Q: The target is N-alpha-acetyltransferase 60 from Mycenaceae.

Target sequence: MAEKFALRPMHSHDIPAVLELHAILLPVSYSPSFFLHLLIQPTRICLIAAHEHSNRDSRPVAFISAVVHPEQRIEILTLGVLPTFRQHRLATRLVYAAIDALTGAMPATVDVFAQVSASNVPATSFYKHMGLHPSTVVIRDMFRTLPCGSRDAYIVSGRIQPPDGPDK

Starting nanobody, numbered sequentially: QVQLQESGGGLVQPGGSLRLSCAASGSTSNFYLMGWYRQDPGKGRELVALININGNTLYAGSVKGRFTISRDNAKNTVYLEMSSLKPEDTAVYYCNAEDGDSGAVGIEFWGQGTQVTVSS

This is the structural model for those sequences.
Amino acid sequence: MAEKFALRPMHSHDIPAVLELHAILLPVSYSPSFFLHLLIQPTRICLIAAHEHSNRDSRPVAFISAVVHPEQRIEILTLGVLPTFRQHRLATRLVYAAIDALTGAMPATVDVFAQVSASNVPATSFYKHMGLHPSTVVIRDMFRTLPCGSRDAYIVSGRIQPPDGPDK
Amino acid sequence: QVQLQESGGGLVQPGGSLRLSCAASGSTSNFYLMGWYRQDPGKGRELVALININGNTLYAGSVKGRFTISRDNAKNTVYLEMSSLKPEDTAVYYCNAEDGDSGAVGIEFWGQGTQVTVSS
């Protein structure tokens, strides 16, 4: 497909749509205050992907939320892409864009980690491709409200250097 | 081998209603996420509606209030109730299901598509 997407920060008017995407795509519920903190805390960011020049629906189709910790350790808090858009490298682009936005610096290799369901093999494979590998750390009962699947999470972690160049 | 079978498309007058169905076969478990997309000639596929296993739904703005998605997990089937149909709803409608946990990645399955035509 030759579709083009713009990556941009979430604004306050996007919150209803971003909330809706989180609810449909992720097993954990997120409160409205979670999204407010993404707007107002300087260590946090939410980026979205939206269709460029779409006249049917300009709603976000993908998102990342992330936080930078001391020593430039970056935690991916949420990451989601609507199914039909997963062949466009949007998840990868969002990870790189979030790192760039949170570090503000010249390209530097940073420590990144995320929590992923123990049973989510596609997510584990995606993170492994990005250089994040499972650790032995398990967070029990993180997904305790799920009707099926694993209730535990693993930490995946590693070092990422966003590419320089035309992906901007 | 997973297969999605769509049915219920057809020709309808503006203001009319249709009910699309999509039954999944070849899977012993329910899909986490199922939904409907549509495609105009010469354009990419557009999201219409999604429903996850917990019953959360998402609709395109252009169909919100007119279309209702639902699922029957016992039959591994997803439905789209379309009402107040407009000529701009004319498209091939595709069923989609995702095998695996939701999020940024997953294994997708697509149906063959069913034509919906809204014309006077």
């Amino acid at each position: 497909m030759a579709e083009k997407f713009a990556l941009r920060p979430m604004h306050s008017h996007d919150i209803p749509a971003v909330l809706e995407l989180h609810a449909i795509l992720l097993p954990v519920s997120y409160s409205p205050s979670f999204f407010l903190h993404l707007l107002i805390q300087p260590t946090r960011i939410c980026l979205i992907a939206a269709h460029e020049h779409s006249n049917r629906d300009s709603r976000p189709v993908a998102f990342i939320s992330a936080v930078v910790h001391p020593e430039q350790r970056i935690e991916i808090l949420t990451l989601g892409v609507l199914p039909t858009f997963r062949q466009h490298r949007l998840a990868t682009r969002l990870v790189y864009a979030a790192i760039d936005a949170l570090t503000g610096a010249m390209p530097a290799t940073v420590d990144v980690f995320a929590q992923v369901s123990a049973s989510n093999v596609p997510a584990t494979s995606f993170y492994k491709h990005m250089g994040l590998h499972p650790s032995t750390v398990v967070i029990r009962d993180m997904f305790r409200t799920l009707p099926c699947g694993s209730r535990d999470a693993y930490i995946v972690s590693g070092r990422i250097q966003p590419p320089d160049g035309p992906d901007k | 081998q997973v297969q999605l079978q769509e049915s219920g498309g057809g020709l309808v007058q503006p203001g009319g209603s249709l009910r699309l169905s999509c039954a999944a076969s070849g899977s012993t478990s329910n899909f986490y996420l199922m939904g409907w997309y549509r495609q105009d000639p010469g354009k990419g596929r557009e999201l219409v509606a999604l429903i996850n296993i917990n019953g959360n739904t998402l609709y395109a703005g252009s169909v919100k209030g007119r279309f209702t998605i639902s699922r029957d997990n016992a039959k591994n089937t997803v439905y789209l109730e379309m009402s107040s149909l407009k000529p701009e709803d004319t498209a091939v409608y595709y069923c989609n299901a995702e095998d695996g946990d939701s999020g940024a990645v997953g294994i997708e399955f697509w149906g063959q598509g069913t034509q919906v035509t809204v014309s006077s």

A: All structures and outcomes here are inferred from computer predictions, not measured.

Q: The first step changes the binder's Tyr32 to Trp, Thr57 to Tyr and Ala104 to Glu. What happens?

A: It is a predicted loss, so the starting design remains the incumbent. Ala104, in CDR3, rests against the target's Leu79 and Gly80, where a charge may be unwelcome. The other two positions only graze the target. The variant has no reliable placement, so its contacts are unknown.

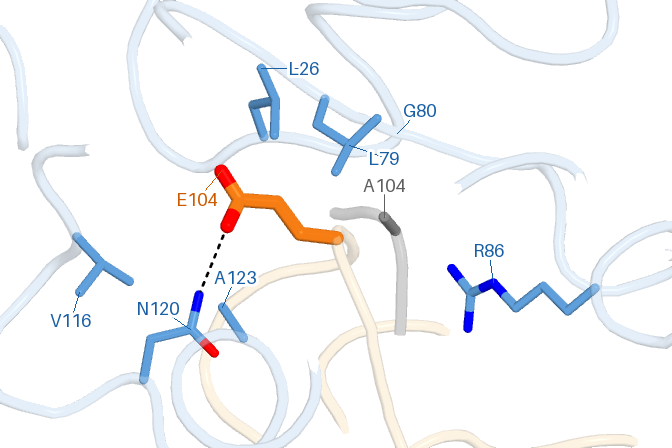
Ala104 to Glu near target Leu79 and Gly80, with the old side chain gray, the new one orange and target residues blue. Each close-up shows one of several predicted models, with close polar atoms joined by dashes; the text follows the consensus of the predictions, so the two can differ.

Q: What about Leu58 to Ala, Asp101 to Gly, Gly103 to Leu and Val105 to Ile?

A: A loss is predicted, with the binding mode uncertain. Leu58, in CDR2, covers the target's Glu20, Leu21 and Ile24, and Asp101 hydrogen-bonds to its Ser119. Shortening them plausibly sacrifices those contacts. Gly103 makes backbone hydrogen bonds with target Leu25, Val81 and Arg86, which leucine could disturb.

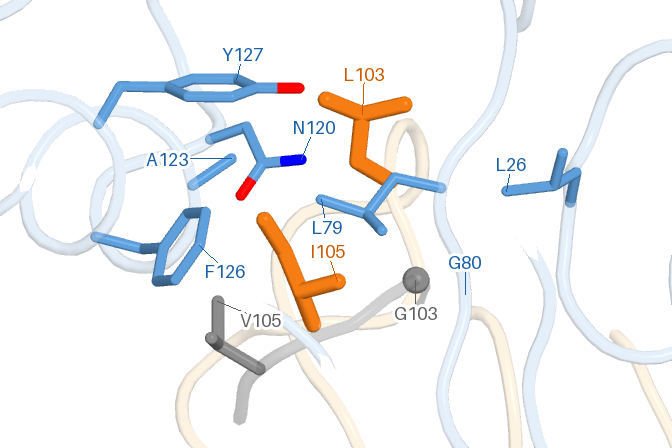
Gly103 to Leu and Val105 to Ile, with target Leu26, Leu79 and Phe126.

Q: And Leu58 to Arg, Tyr59 to Phe, Ala104 to Met and Gly106 to Glu?

A: These give a predicted loss and no dependable pose. Arginine puts a charge where leucine meets a largely hydrophobic patch of target helix. Methionine looks reasonable beside target Leu79, but cannot be judged separately. Tyr59 and Gly106 have only marginal contacts beforehand.

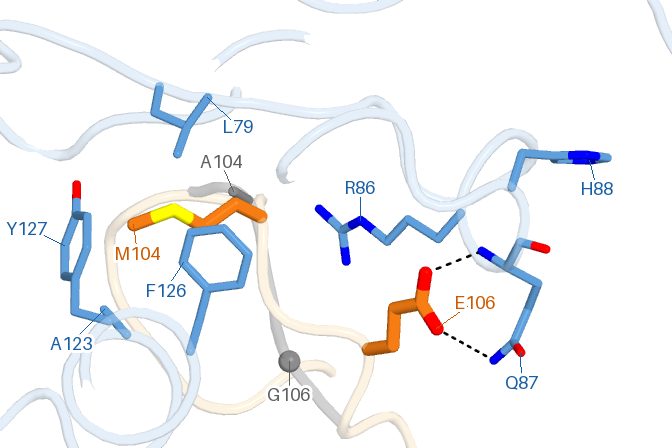
Ala104 to Met and Gly106 to Glu, with target Leu79, Arg86 and Phe126.

Q: How do Asn52 to Ala, Asp101 to Asn and Ala104 to Glu fare?

A: The predicted loss is large. Asn52, in CDR2, hydrogen-bonds to the backbone of target Ala23 and Ile24, which alanine's side chain cannot do. Glutamate again brings charge to a nonpolar contact. Either could matter, but the new arrangement is unresolved.

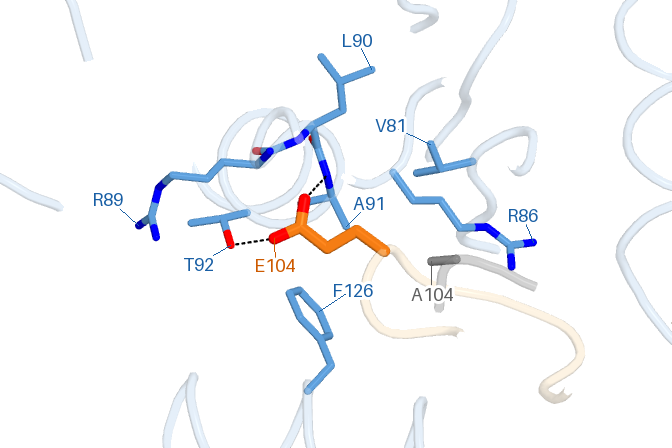
Ala104 to Glu, with target Val81, Arg86 and Ala91.

Q: What comes of Tyr32 to Val, Asn56 to Ile, Thr57 to Val and Ser102 to Leu?

A: The result is a predicted loss, without a trustworthy placement. Ser102 hydrogen-bonds to the backbone of target Leu25, and leucine lacks the hydroxyl for that. The other positions only skim the stretch from target Ala23 to Pro27, so their old contacts explain little.

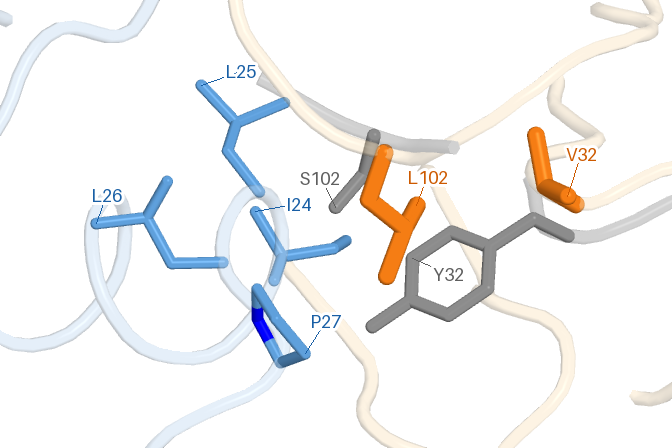
Ser102 to Leu and Tyr32 to Val, beside target Ile24 through Pro27.

Q: What about Tyr32 to Met, Tyr59 to Glu and Asp101 to Thr?

A: The prediction is essentially level, and the incumbent stays. Met32, in CDR1, settles against target Pro27, which tyrosine only brushes. Thr101 hydrogen-bonds to target Asn120, whereas aspartate bonds to Ser119. Glu59 stays marginal to target Arg59, and the binder's Trp110 leaves target Thr84. These shifts may offset one another.

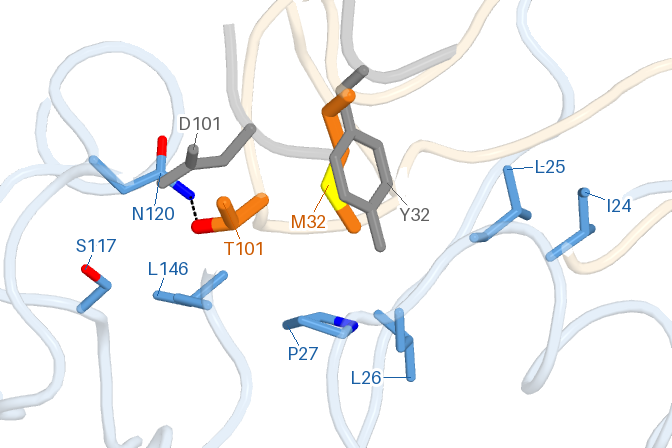
Asp101 to Thr and Tyr32 to Met, with target Pro27 and Asn120.

Q: And Glu98 to Tyr, Ser102 to Ile and Val105 to Gly?

A: They bring a predicted loss, with the pose in doubt. Tyrosine cannot keep Glu98's salt bridge to target Arg86, isoleucine lacks serine's hydroxyl, and glycine removes the side chain lying against target Pro122, Ala123 and Phe126. Any of these might contribute.

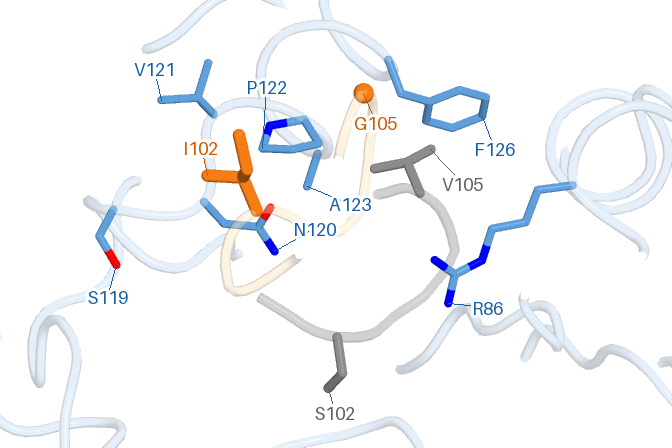
Ser102 to Ile and Val105 to Gly, overlaid on the incumbent's pose near target Pro122 and Phe126.

Q: How about Asn52 to Val, Asn56 to Ile and Glu108 to Trp?

A: A large loss is predicted, and no clear binding mode emerges. Valine, like alanine earlier, cannot supply Asn52's hydrogen bonds to the target backbone. Tryptophan also adds considerable bulk where Glu108 meets target Pro83.

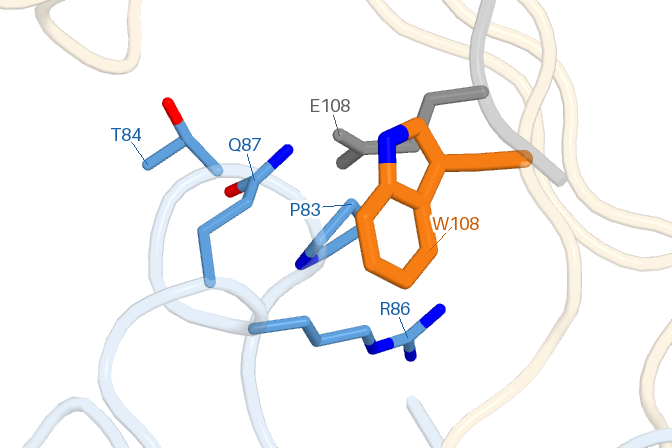
Glu108 to Trp, with target Pro83, Thr84 and Arg86.

Q: What follows from Tyr32 to Glu, Asn56 to Asp and Val105 to Ala?

A: This set is a large predicted loss. It places acids near the target's nonpolar Ala23 to Pro27 stretch and trims the side chain against its Phe126. Both could be unfavorable, though the variant's placement is too uncertain to tell.

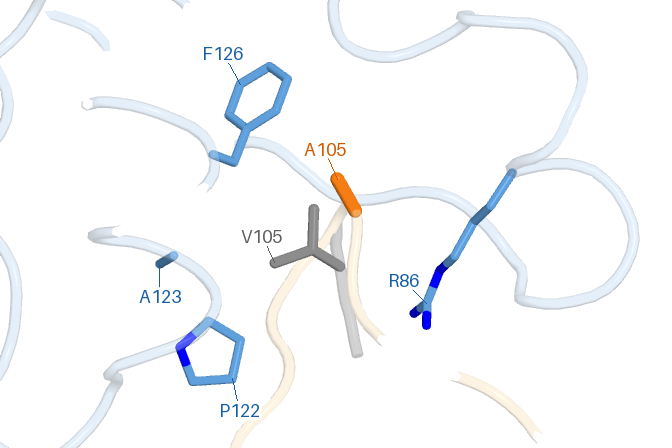
Val105 to Ala, with target Pro122, Ala123 and Phe126.

Q: And Asn52 to Asp, Ile53 to Tyr, Gly103 to Ser and Val105 to Arg?

A: Again the predicted loss is large, with no credible pose. Aspartate cannot donate hydrogen bonds to backbone carbonyls as Asn52 can. Arginine brings a long, charged chain to valine's hydrophobic site, and serine may constrain the loop at Gly103. Ile53 only grazes target Cys148 beforehand.

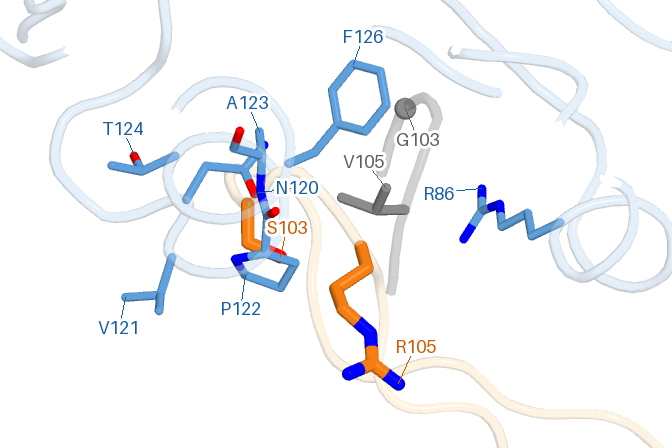
Val105 to Arg and Gly103 to Ser, overlaid on the incumbent's pose near target Arg86, Pro122 and Phe126.

Q: What do Thr57 to Ile, Ala104 to Asn and Gly106 to His do?

A: They amount to a predicted loss. Asparagine puts a polar amide by target Leu79 and Gly80, and histidine adds a ring where glycine passes target Arg86 and Pro122. Without a settled pose, the cause stays open.

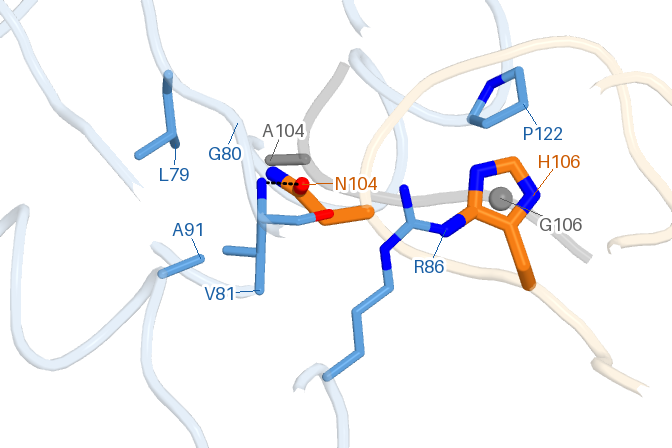
Ala104 to Asn and Gly106 to His, with target Leu79, Gly80 and Arg86.

Q: What about Tyr32 to Thr, Asp101 to Tyr and Ala104 to Phe?

A: This is a large predicted gain, and the variant becomes the incumbent. Phe104 keeps alanine's contacts with target Leu79 and Gly80 and reaches Val81, Ala91, Ala123, Phe126 and Tyr127, apparently filling a hydrophobic pocket. Tyr101 gives up the bond to target Ser119, but lies against Pro27 and Leu146 and bonds to Asn120 through its backbone.

Thr32 makes no lasting contact, and the binder's Val105, Glu108 and Trp110 lose their hold on target Phe126, Pro83 and Thr84, respectively. The new aromatic packing probably outweighs this, though no single change is isolated.

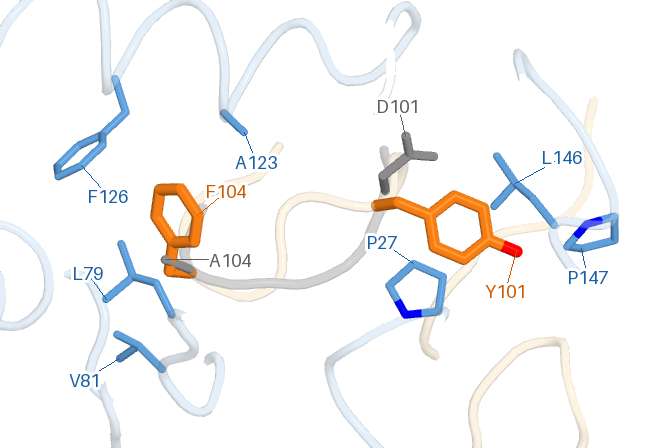
Ala104 to Phe and Asp101 to Tyr, with target Pro27, Leu79, Phe126 and Leu146.

Q: From there, what about Asn54 to Gln, Tyr101 to His and Phe104 to Glu?

A: The prediction shows a large loss. Glu104 hydrogen-bonds to the target backbone from Arg89 to Thr92 but abandons most of the ring's packing. His101 makes only glancing contacts, and Gly103 loses its bond to target Val81. Gln54 gains one to the backbone of target Thr145, yet the added polar contacts seem a poor substitute for buried rings.

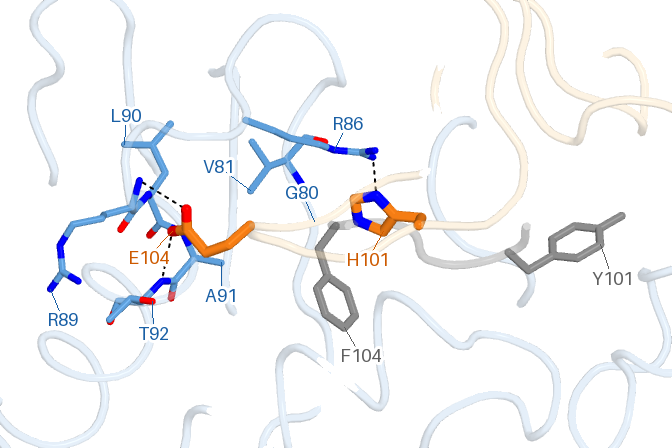
Phe104 to Glu and Tyr101 to His, with the old binder overlaid on the new pose near target Val81, Arg89 and Ala91.

Q: And Gly100 to Phe, Gly103 to Tyr and Ile107 to Gln?

A: A large predicted loss follows, which the contacts do not explain. Phe100 reaches target Leu146, while Tyr103 lies against target Leu25, Leu26 and Pro27 and keeps the backbone bond to Val81. Gln107 just brushes target Pro122. Replacing glycines may strain the loop, but that is conjecture.

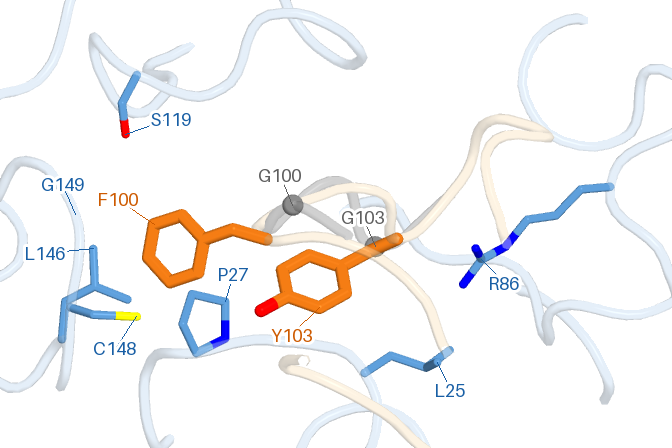
Gly103 to Tyr and Gly100 to Phe, with target Leu25, Pro27 and Leu146.

Q: How do Asn30 to Ser, Thr32 to Phe, Gly100 to Phe and Ser102 to Val fare?

A: They yield a predicted gain, and all carry forward in the new incumbent. Phe32 covers target Leu25, Leu26, Pro27 and Leu146, a nonpolar surface threonine leaves unused. Phe100 meets target Gly149, and Val105 regains target Phe126. Position 30 stays uninvolved and 102 marginal, so the rings are the likeliest contributors. Phe100 evidently can be accommodated, which points toward Tyr103 or Gln107 in the previous step.

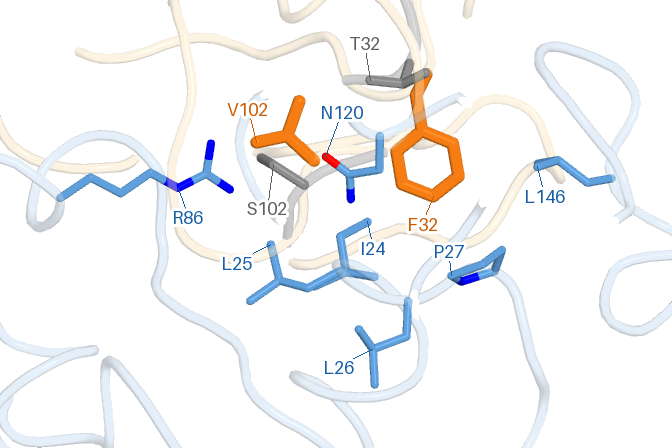
Thr32 to Phe and Ser102 to Val, with target Leu25, Pro27, Arg86 and Leu146.

Q: What about Leu33 to Ile, Gly103 to Tyr and Phe104 to Glu?

A: That is a large predicted loss. Tyr103 takes over much of Phe104's pocket but gives up glycine's backbone bonds to target Val81 and Arg86, while Glu104 bonds to target Ala91 and Thr92. Ile33 loses leucine's snug fit against target Ile24 and Pro83, and Val105 leaves target Pro122 and Phe126. A ring in the pocket seems insufficient when the surrounding contacts slip.

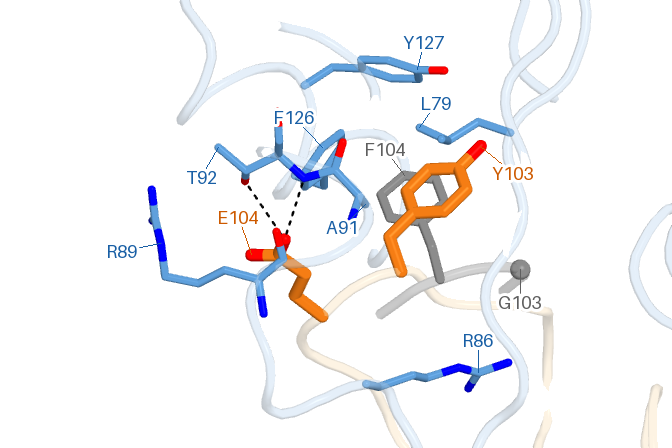
Phe104 to Glu and Gly103 to Tyr, with the old binder overlaid on the new pose near target Leu79, Ala91 and Phe126.

Q: And Ile51 to Phe, Ile53 to Met, Thr57 to Arg and Gly103 to His?

A: Here too the predicted loss is large. Met53 drops isoleucine's contact with target Pro147. His103 touches target Leu25 and Leu26 and keeps the bond to Val81, but loses the one to Arg86. Positions 51 and 57 remain peripheral. Once more, added packing at 103 accompanies a loss, suggesting that glycine suits the loop's shape.

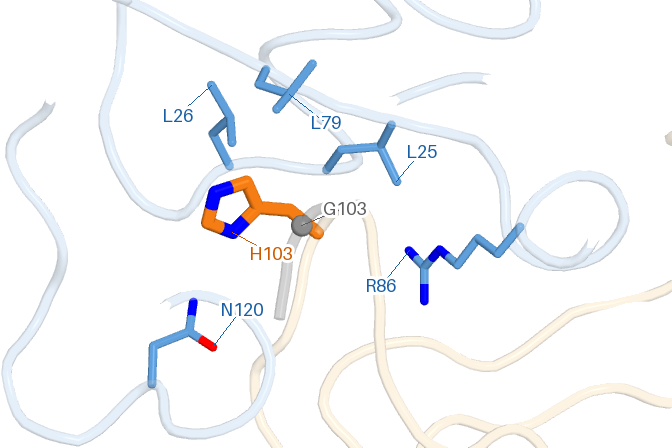
Gly103 to His, with target Leu25, Leu26 and Arg86.

Q: What comes of Phe32 to Tyr, Val102 to Ile, Phe104 to Gly and Glu108 to Asp?

A: The outcome is a large predicted loss, with no reliable placement. Glycine removes the ring that fills the target pocket, the most likely cause. Tyr32 also adds a hydroxyl at a nonpolar contact, and Asp108 shortens the side chain resting on target Pro83.

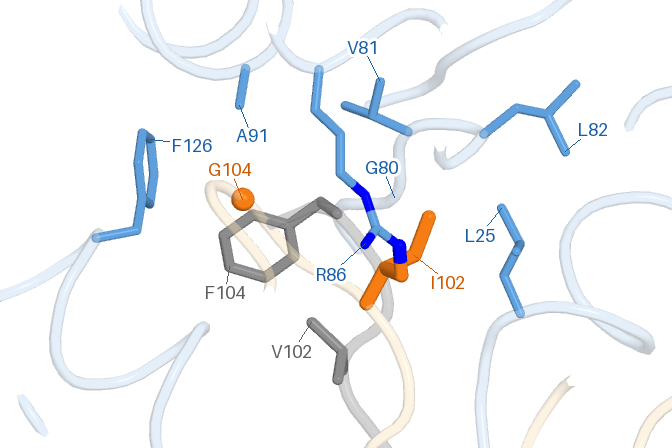
Phe104 to Gly and Val102 to Ile, with target Val81, Ala91 and Phe126.

Q: Which design is best overall?

A: The incumbent carrying Ser30, Phe32, Phe100, Tyr101, Val102 and Phe104. It is a large predicted gain over the start, with moderate confidence in its modelled interface.

Final sequence: QVQLQESGGGLVQPGGSLRLSCAASGSTSSFFLMGWYRQDPGKGRELVALININGNTLYAGSVKGRFTISRDNAKNTVYLEMSSLKPEDTAVYYCNAEDFYVGFVGIEFWGQGTQVTVSS

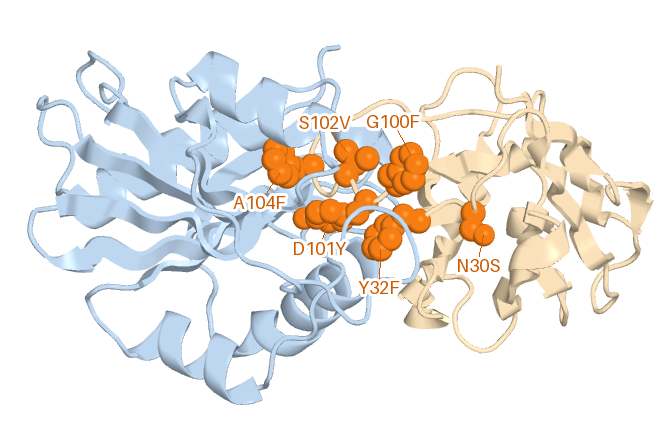
The whole final complex, with the target pale blue, the binder pale orange and side chains differing from the start as orange spheres.

Q: What does this target want from a binder?

A: The predictions favor aromatic packing around a preserved CDR3 backbone, though every step combines changes, so individual roles are inferred. Phe104 fills the pocket lined by target Leu79, Val81, Ala91, Phe126 and Tyr127. Phe32 and Tyr101 cover the surface around target Leu26 and Pro27, with Phe100 against its Gly149.

They also favor keeping Gly103 for backbone bonds to target Val81 and Arg86, Asn52's amide for the backbone of target Ala23 and Ile24, and compact hydrophobic Val105 against target Pro122 and Phe126. Leu33, Leu50 and Leu58 surround target Ile24, while the acids Glu98 and Glu46 pair with target Arg86 and Arg56.

They disfavor polar, charged or tiny residues at binder position 104, side chains at 103, and replacing Asn52. Extra contacts alone do not ensure a predicted gain.